Engineer: A leucine on a loop lies at the heart of this site. The target is a glutaredoxin domain-containing protein from unclassified Chloroflexota: MSSEAPYVLYHRLADPASAAIRAKIVEAGLKPLVDFQNVEGDGADAFAARGGRAVPALWDGKRLHQGSDAVRLALGAIIASGEQQK

The starting minibinder has 91 residues: SKEDERKAKKYIKKIRKLLEKLRKLVARAKAGNRTPELVAEIIRVAREIARTIYKLKKTVAKLKKRRKELKKIIEDFEDELDAHVAWVLLN

Backbone model:
Amino acid sequence: MSSEAPYVLYHRLADPASAAIRAKIVEAGLKPLVDFQNVEGDGADAFAARGGRAVPALWDGKRLHQGSDAVRLALGAIIASGEQQK
Amino acid sequence: SKEDERKAKKYIKKIRKLLEKLRKLVARAKAGNRTPELVAEIIRVAREIARTIYKLKKTVAKLKKRRKELKKIIEDFEDELDAHVAWVLLN
Repeated sequence: MSSEAPYVLYHRLADPASAAIRAKIVEAGLKPLVDFQNVEGDGADAFAARGGRAVPALWDGKRLHQGSDAVRLALGAIIASGEQQK
Repeated sequence: SKEDERKAKKYIKKIRKLLEKLRKLVARAKAGNRTPELVAEIIRVAREIARTIYKLKKTVAKLKKRRKELKKIIEDFEDELDAHVAWVLLN
């Protein structure tokens, strides 16, 4: 199923920091690896259950990276590891 | 159920109409008429689209048929919505 993405980005639609991270993921070609979940909608319960307090937040399957700086650092590690979809 | 299928079609039609409106508003902003009032209207329409997509997702989750097709339609709606909002907020 298409929801098999290894990463989840928790975001708010009209939040500028969220928008910047969404744009970075798309520009880097990472969109197939990241499921975007709006914390004002379908992502709300999972975000809360994972200890979410701030968006943007990236779930990597083990830990939640919260806030723009943490997310940017995590995305940089993903890009450096070569996990990009061709 | 037949009622859930009807709801899904209704939401899709509404989202398409709202995306058409959003495209026109964004085109006006790109043409140099980027006022605070226009930006506010863009965001208001975008939020209505997002709310309607959420309702569509819940309805699709109840369907036994056409779930893969409808999920692709939803993904296309979300991709377009995200692109418009990103442009508005980052420019």

How do they meet?

Analyst: Every structure and binding outcome here is computed, and none is measured. That leucine, target L13, lies against L81 and V85 of the binder's helix 3. Further along that helix, D82 forms a salt bridge with target R22, while L89 and L90 cover target A14, A19 and A20. From binder helix 2, Y54 and K57 reach the target loop carrying G41 and D42.

Engineer: With that as the reference, take Y54→R + K71→V. Binder Y54 rests on target G41 and D42, and K71, in helix 3, on target M1.

Analyst: It is a predicted loss, with no reliable placement of the binder. A flat ring may suit the exposed glycine backbone better than a flexible arginine, though the valine could also be responsible.

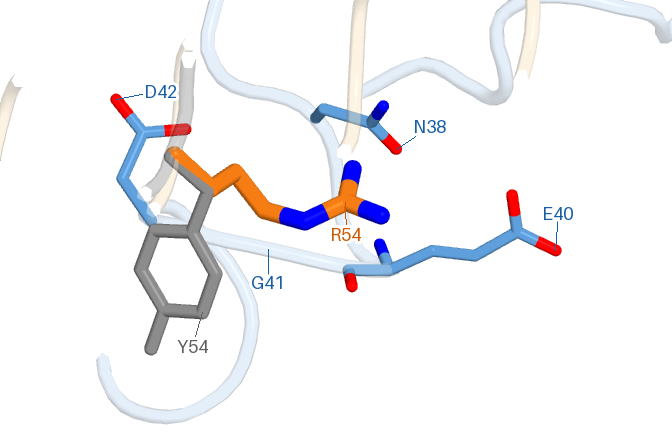
Y54→R overlaid on the earlier pose, with the old side chain gray, the new one orange, and target N38, E40, G41 and D42 blue. Only one of the repeated predictions is pictured each time, with dashes for its possible hydrogen bonds; the text goes by what most predictions agree on, which may be fewer bonds.

Engineer: What about A46→G + A50→S? Both alanines sit in helix 2 and graze target L13.

Analyst: The modelled interface improves, and this design becomes the reference. Binder G46 still only brushes target L13, but S50 hydrogen-bonds to target N38. A small hydroxyl meeting an amide plausibly explains the gain, although neither substitution appears alone.

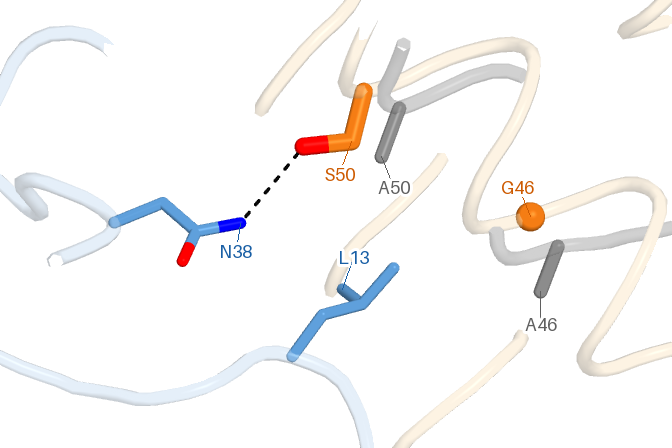
A46→G + A50→S beside target L13 and N38.

Engineer: Now G46→K + L89→Y. The glycine is just within reach of target L13, and the leucine covers target A14 and A19.

Analyst: This design is much less likely to bind, by the model, and has no dependable pose. Both side chains grow, so either could crowd the target.

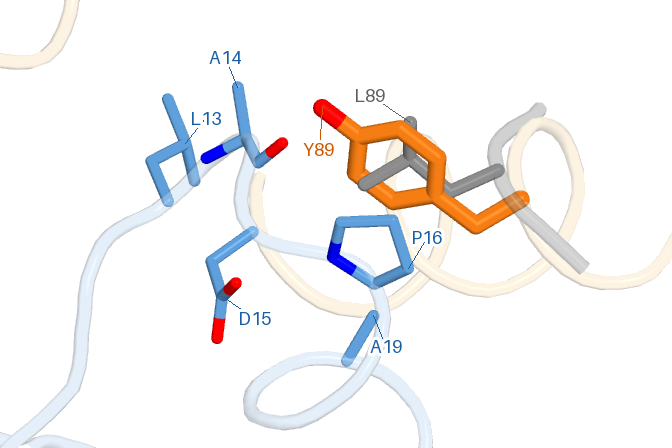
L89→Y overlaid on the earlier pose, near target L13, A14, P16 and A19.

Engineer: And K57→I + L89→V? Binder K57 lies along target D42 and forms a salt bridge with it, while L89 sits on target A14 and A19.

Analyst: The pair is predicted to be harmful. The binder shifts: I57 has no lasting partner, V89 meets target P16, and binder S50, I53 and E78 settle on target L13. Binder S50 loses its bond to target N38, and Y54 leaves target D42. Those losses and the missing salt bridge apparently outweigh the new packing, even though binder E78 escapes the like charge of target D42.

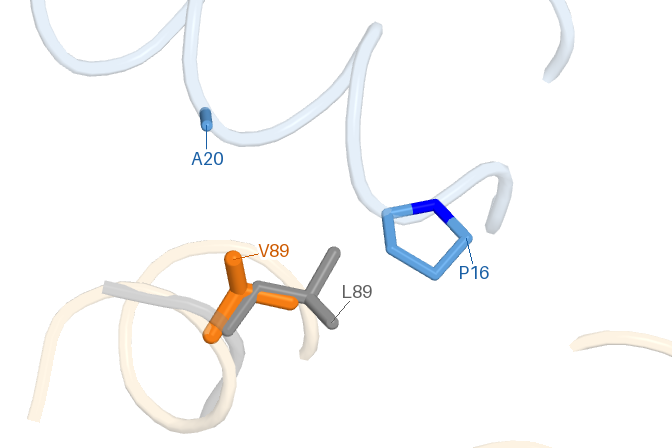
L89→V near target P16 and A20, with the old binder overlaid on the new pose.

Engineer: Consider G46→Y + R47→E in helix 2. Both old residues skim target L13, and the arginine also skims target A14.

Analyst: A large predicted loss follows, leaving the binder's position uncertain. Tyrosine may not fit where glycine sits, and the charge reversal may be unwelcome near the target's acidic loop.

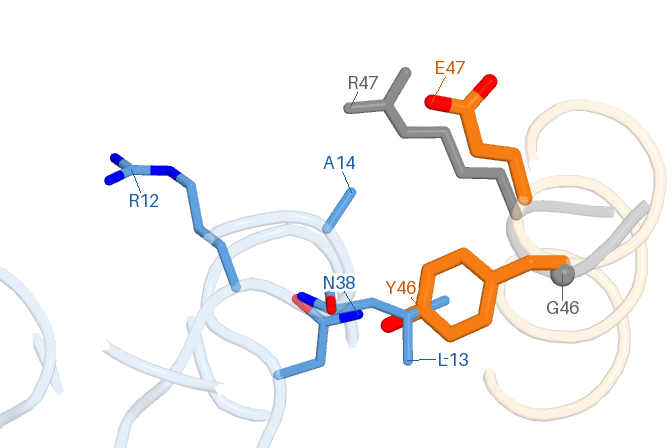
G46→Y + R47→E overlaid on the earlier pose, with target R12, L13, A14 and N38.

Engineer: How does R47→Y + Y54→F fare? Binder R47 lightly touches target L13 and A14, and Y54 covers target G41 and D42.

Analyst: It is a poorer predicted binder. Yet Y47 lies against target L13, A14 and E40, hydrogen-bonding to E40 and the A14 backbone, and binder F54 keeps the tyrosine's partners. The contacts do not explain this result.

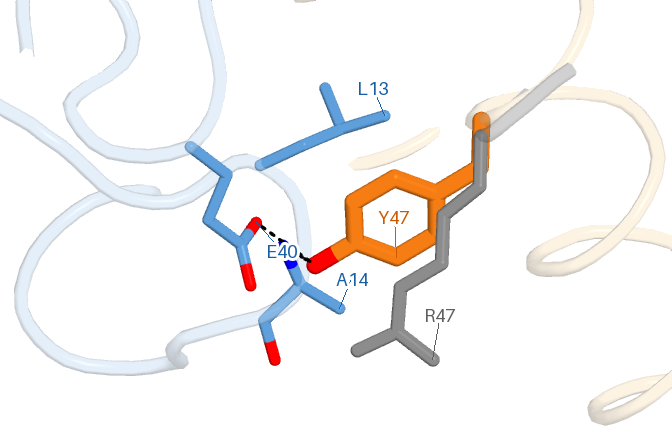
R47→Y beside target L13, A14 and E40.

Engineer: Take G46→K + E75→V. Binder G46 grazes target L13, and E75, in helix 3, grazes target M1 and K31.

Analyst: The modelled interface deteriorates sharply, and no trustworthy pose emerges. Large residues at binder position 46 now fare badly with different companions, which suggests there is little room beside target L13.

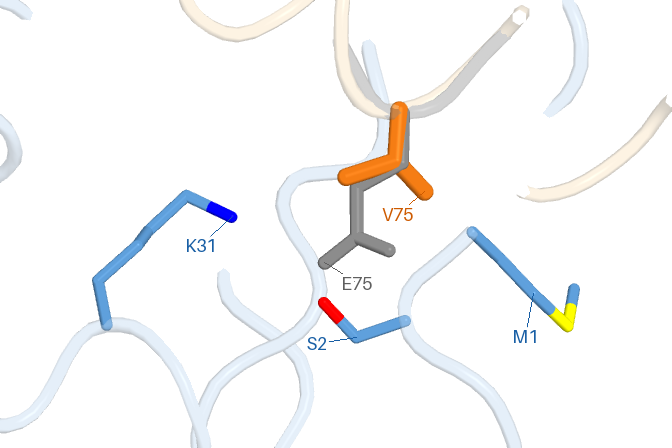
E75→V overlaid on the earlier pose, near target M1, S2 and K31.

Engineer: What of S50→N + L89→I? The serine hydrogen-bonds to target N38, and the leucine contacts target A14 and A19.

Analyst: They are predicted to be very harmful, with no clear docking arrangement. Asparagine may be too long for the serine's bond, and isoleucine branches nearer the backbone than leucine. Even conservative substitutions change shape.

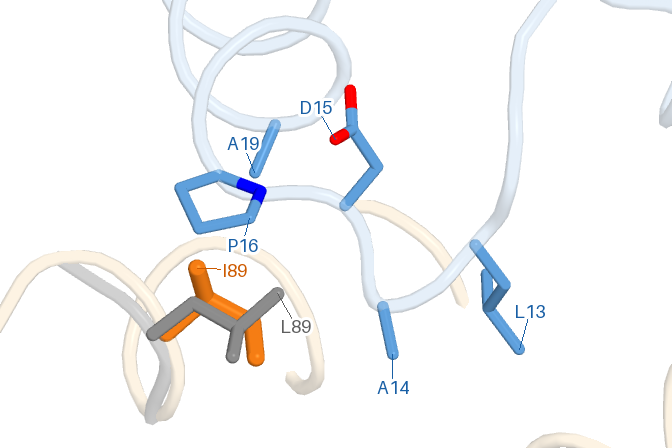
L89→I among target L13, A14, D15, P16 and A19.

Engineer: Next is D79→W + L89→Y, both in helix 3. Binder D79 has a salt bridge to target K31, and L89 rests on target A14 and A19.

Analyst: This is a far poorer predicted binder, without a reliable pose. Tryptophan cannot keep the charge pair, and tyrosine may again be too bulky for the alanine patch.

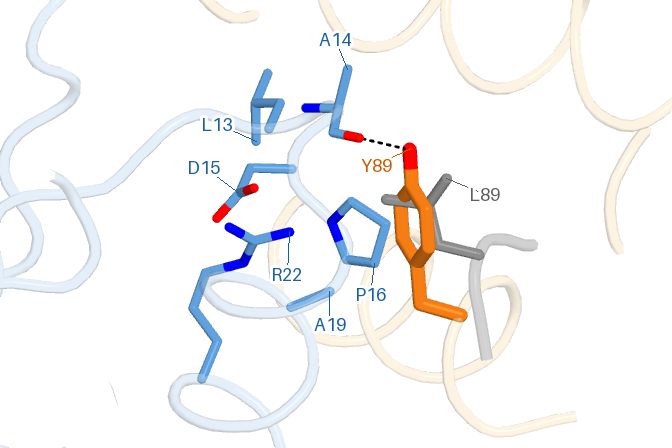
L89→Y near target A14, P16, A19 and R22.

Engineer: And R47→I + K57→R? Binder R47 brushes target L13 and A14, while K57 lies against target D42 and pairs with its charge.

Analyst: The predicted loss is large, and the placement is unresolved. Position 57 stays positive, so the cause may be arginine's different shape there, or the branched isoleucine at 47.

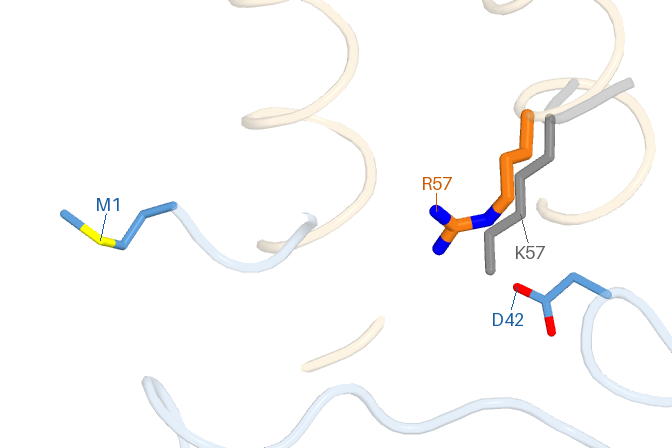
K57→R beside target M1 and D42.

Engineer: How about V85→A + L90→M? The valine sits against target L13, and the leucine against target A19 and A20.

Analyst: By the model, binding becomes far less likely, and no convincing pose remains. Alanine probably leaves target L13 less covered, while flexible methionine may fit the alanines less snugly. Their effects cannot be separated.

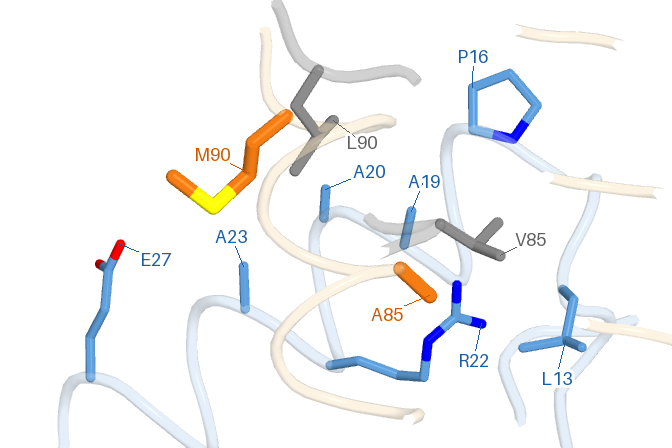
V85→A + L90→M with target L13, A19, A20 and A23.

Engineer: Now D82→N + A86→D, in helix 3. In the reference, D82 leans on target R22, and A86 just reaches target A19 and R22.

Analyst: That is a large predicted gain, and the design becomes the reference. Binder N82 stays against target R22, while D86 lies on target A19 and R22 and forms a salt bridge with the arginine. Moving the negative charge one helical turn seems to align it better, though the credit belongs to the pair.

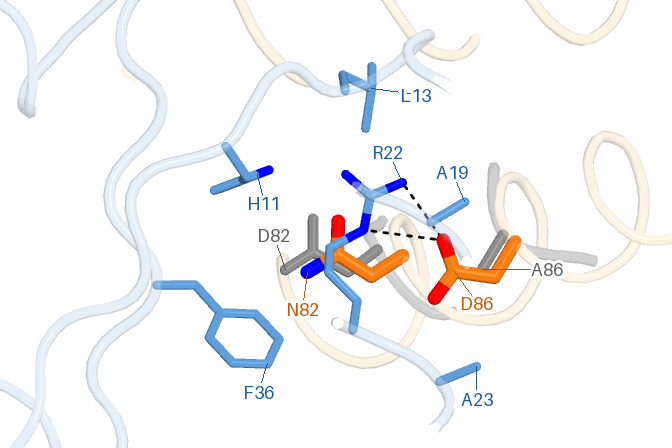
D82→N + A86→D near target L13, A19, R22 and F36.

Engineer: What does R47→M + D86→E do? Binder R47 skims target L13 and A14, and D86 contacts target A19 and bridges to R22.

Analyst: The modelled interface deteriorates greatly, with no dependable arrangement. Glutamate keeps the charge but may carry it too far for this close approach. The methionine could contribute too.

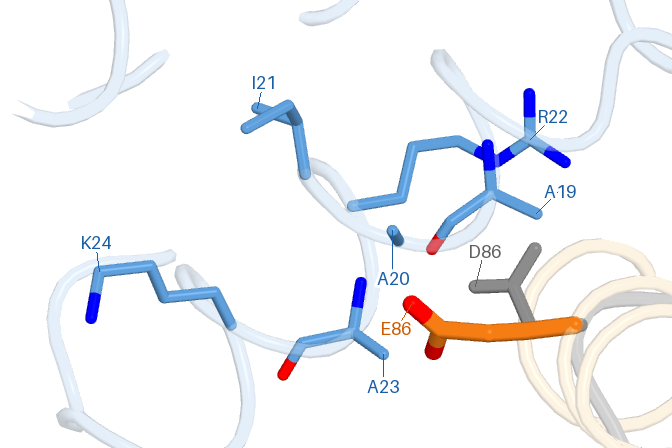
D86→E overlaid on the earlier pose, with target A19, A20, R22 and A23.

Engineer: Consider Y54→V + D86→M. The tyrosine covers target G41 and D42, and the aspartate touches target A19 and pairs with R22.

Analyst: Together they are predicted to be highly harmful, and the pose is uncertain. Methionine cannot form the salt bridge and valine lacks the ring's reach, so both helices probably lose support.

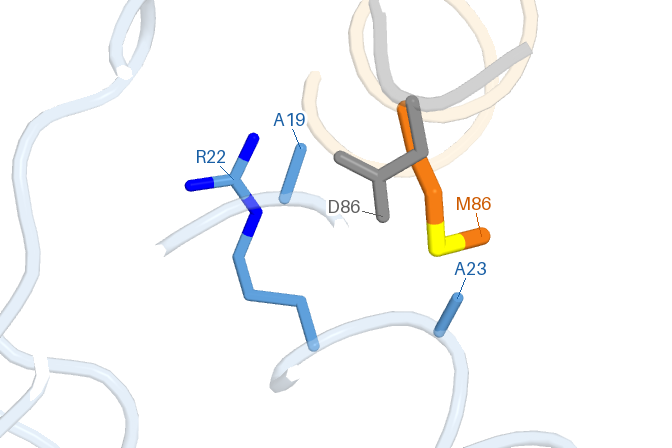
D86→M beside target A19, R22 and A23.

Engineer: And I43→L + E75→L? Binder I43, in helix 2, grazes target A14, and E75 now grazes target M1 and S2.

Analyst: The pair is predicted to be harmless, with no real gain, so the reference stays. Binder L43 settles on target A14, and L75 brushes target S2 and K31. Binder L89 picks up target P16, while K57 loses its packing against target D42. These small changes may cancel.

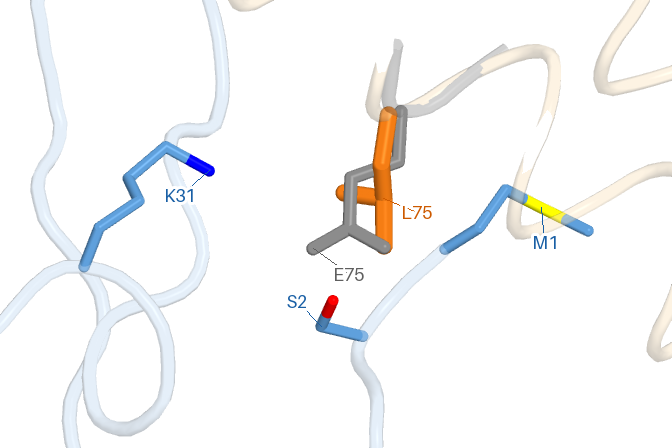
E75→L near target M1, S2 and K31.

Engineer: Take R47→H + E75→D. The arginine has glancing contact with target L13 and A14, and the glutamate with target M1 and S2.

Analyst: Predicted binding is essentially unchanged, and neither is carried forward. Binder H47 rests on target L13, while D75 lies against target M1 and hydrogen-bonds to its backbone. Chain ends are often mobile, so that bond may be worth little.

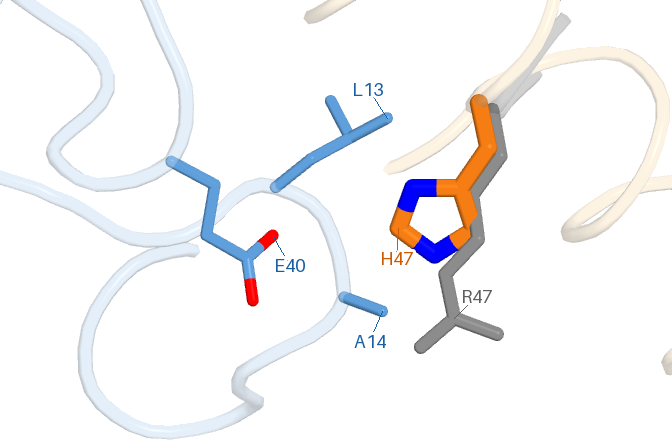
R47→H beside target L13, A14 and E40.

Engineer: What about I43→M + L90→R? The isoleucine just touches target A14, and the leucine covers target A19 and A20.

Analyst: It is a much poorer predicted binder, lacking a credible pose. Alanine methyl groups offer nothing to arginine's charge, which is a plausible cause, although methionine may share the blame.

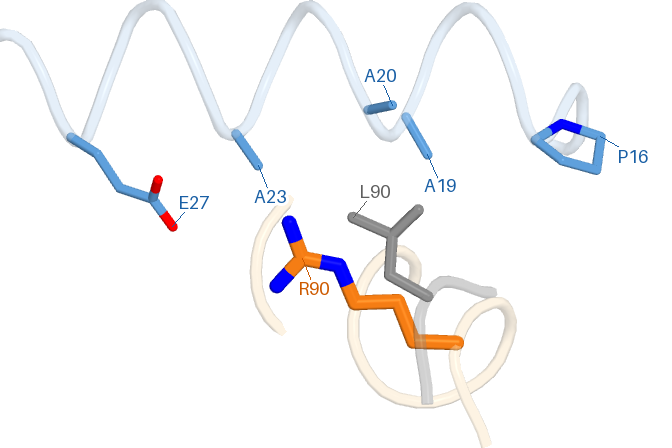
L90→R with target P16, A19, A20, A23 and E27.

Engineer: And Y54→R + K68→Y? Binder Y54 lies on target G41 and D42, while K68, in helix 3, has no consistent target partner.

Analyst: The result is a predicted loss. Binder R54 keeps only target G41, K57 loses its packing on target D42, and Y68 finds no steady partner either. That points, without proof, to the ring at 54 helping to seat helix 2.

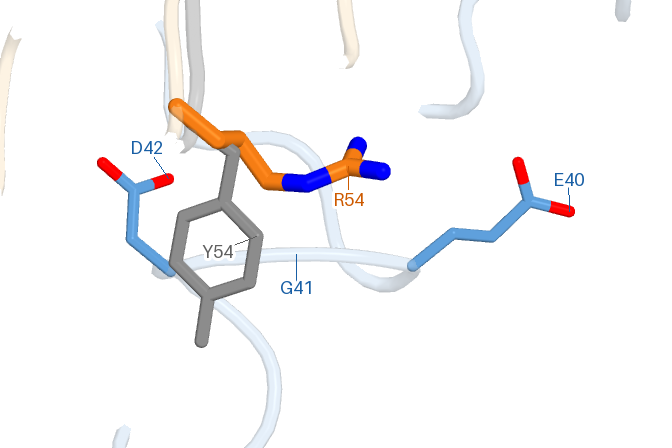
Y54→R beside target E40, G41 and D42.

Engineer: Which design comes out best overall?

Analyst: The one carrying A46→G + A50→S + D82→N + A86→D is a far better predicted binder than the start, with a confidently modelled interface. Its sequence is: SKEDERKAKKYIKKIRKLLEKLRKLVARAKAGNRTPELVAEIIRVGREISRTIYKLKKTVAKLKKRRKELKKIIEDFEDELNAHVDWVLLN

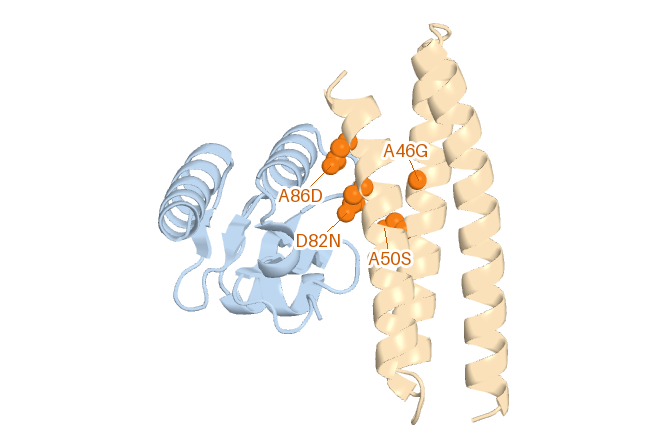
The whole final complex, with the target pale blue, the binder pale orange and side chains that differ from the start as orange spheres.

Engineer: So what does this target want from a binder?

Analyst: On helix 3, the predictions favor aliphatic side chains over the target's nonpolar surface: binder L81 and V85 on target L13, and binder L89 and L90 on the alanine patch. Beside these, they favor short acids facing positive charges, with binder D79 at target K31, and binder D86, alongside neutral N82, at target R22.

On helix 2, they favor a very small residue at 46, a small hydrogen-bonding side chain at 50 for target N38, tyrosine at 54 over target G41 and D42, and lysine at 57 for target D42.

They disfavor designs that add bulk at binder position 46, reshape the leucines at 89 or 90, or lengthen or neutralize the acid at 86. Extra contacts from binder positions 43, 47 and 75 come with no predicted gain. Because the substitutions all come in pairs, each preference for a single position remains an inference.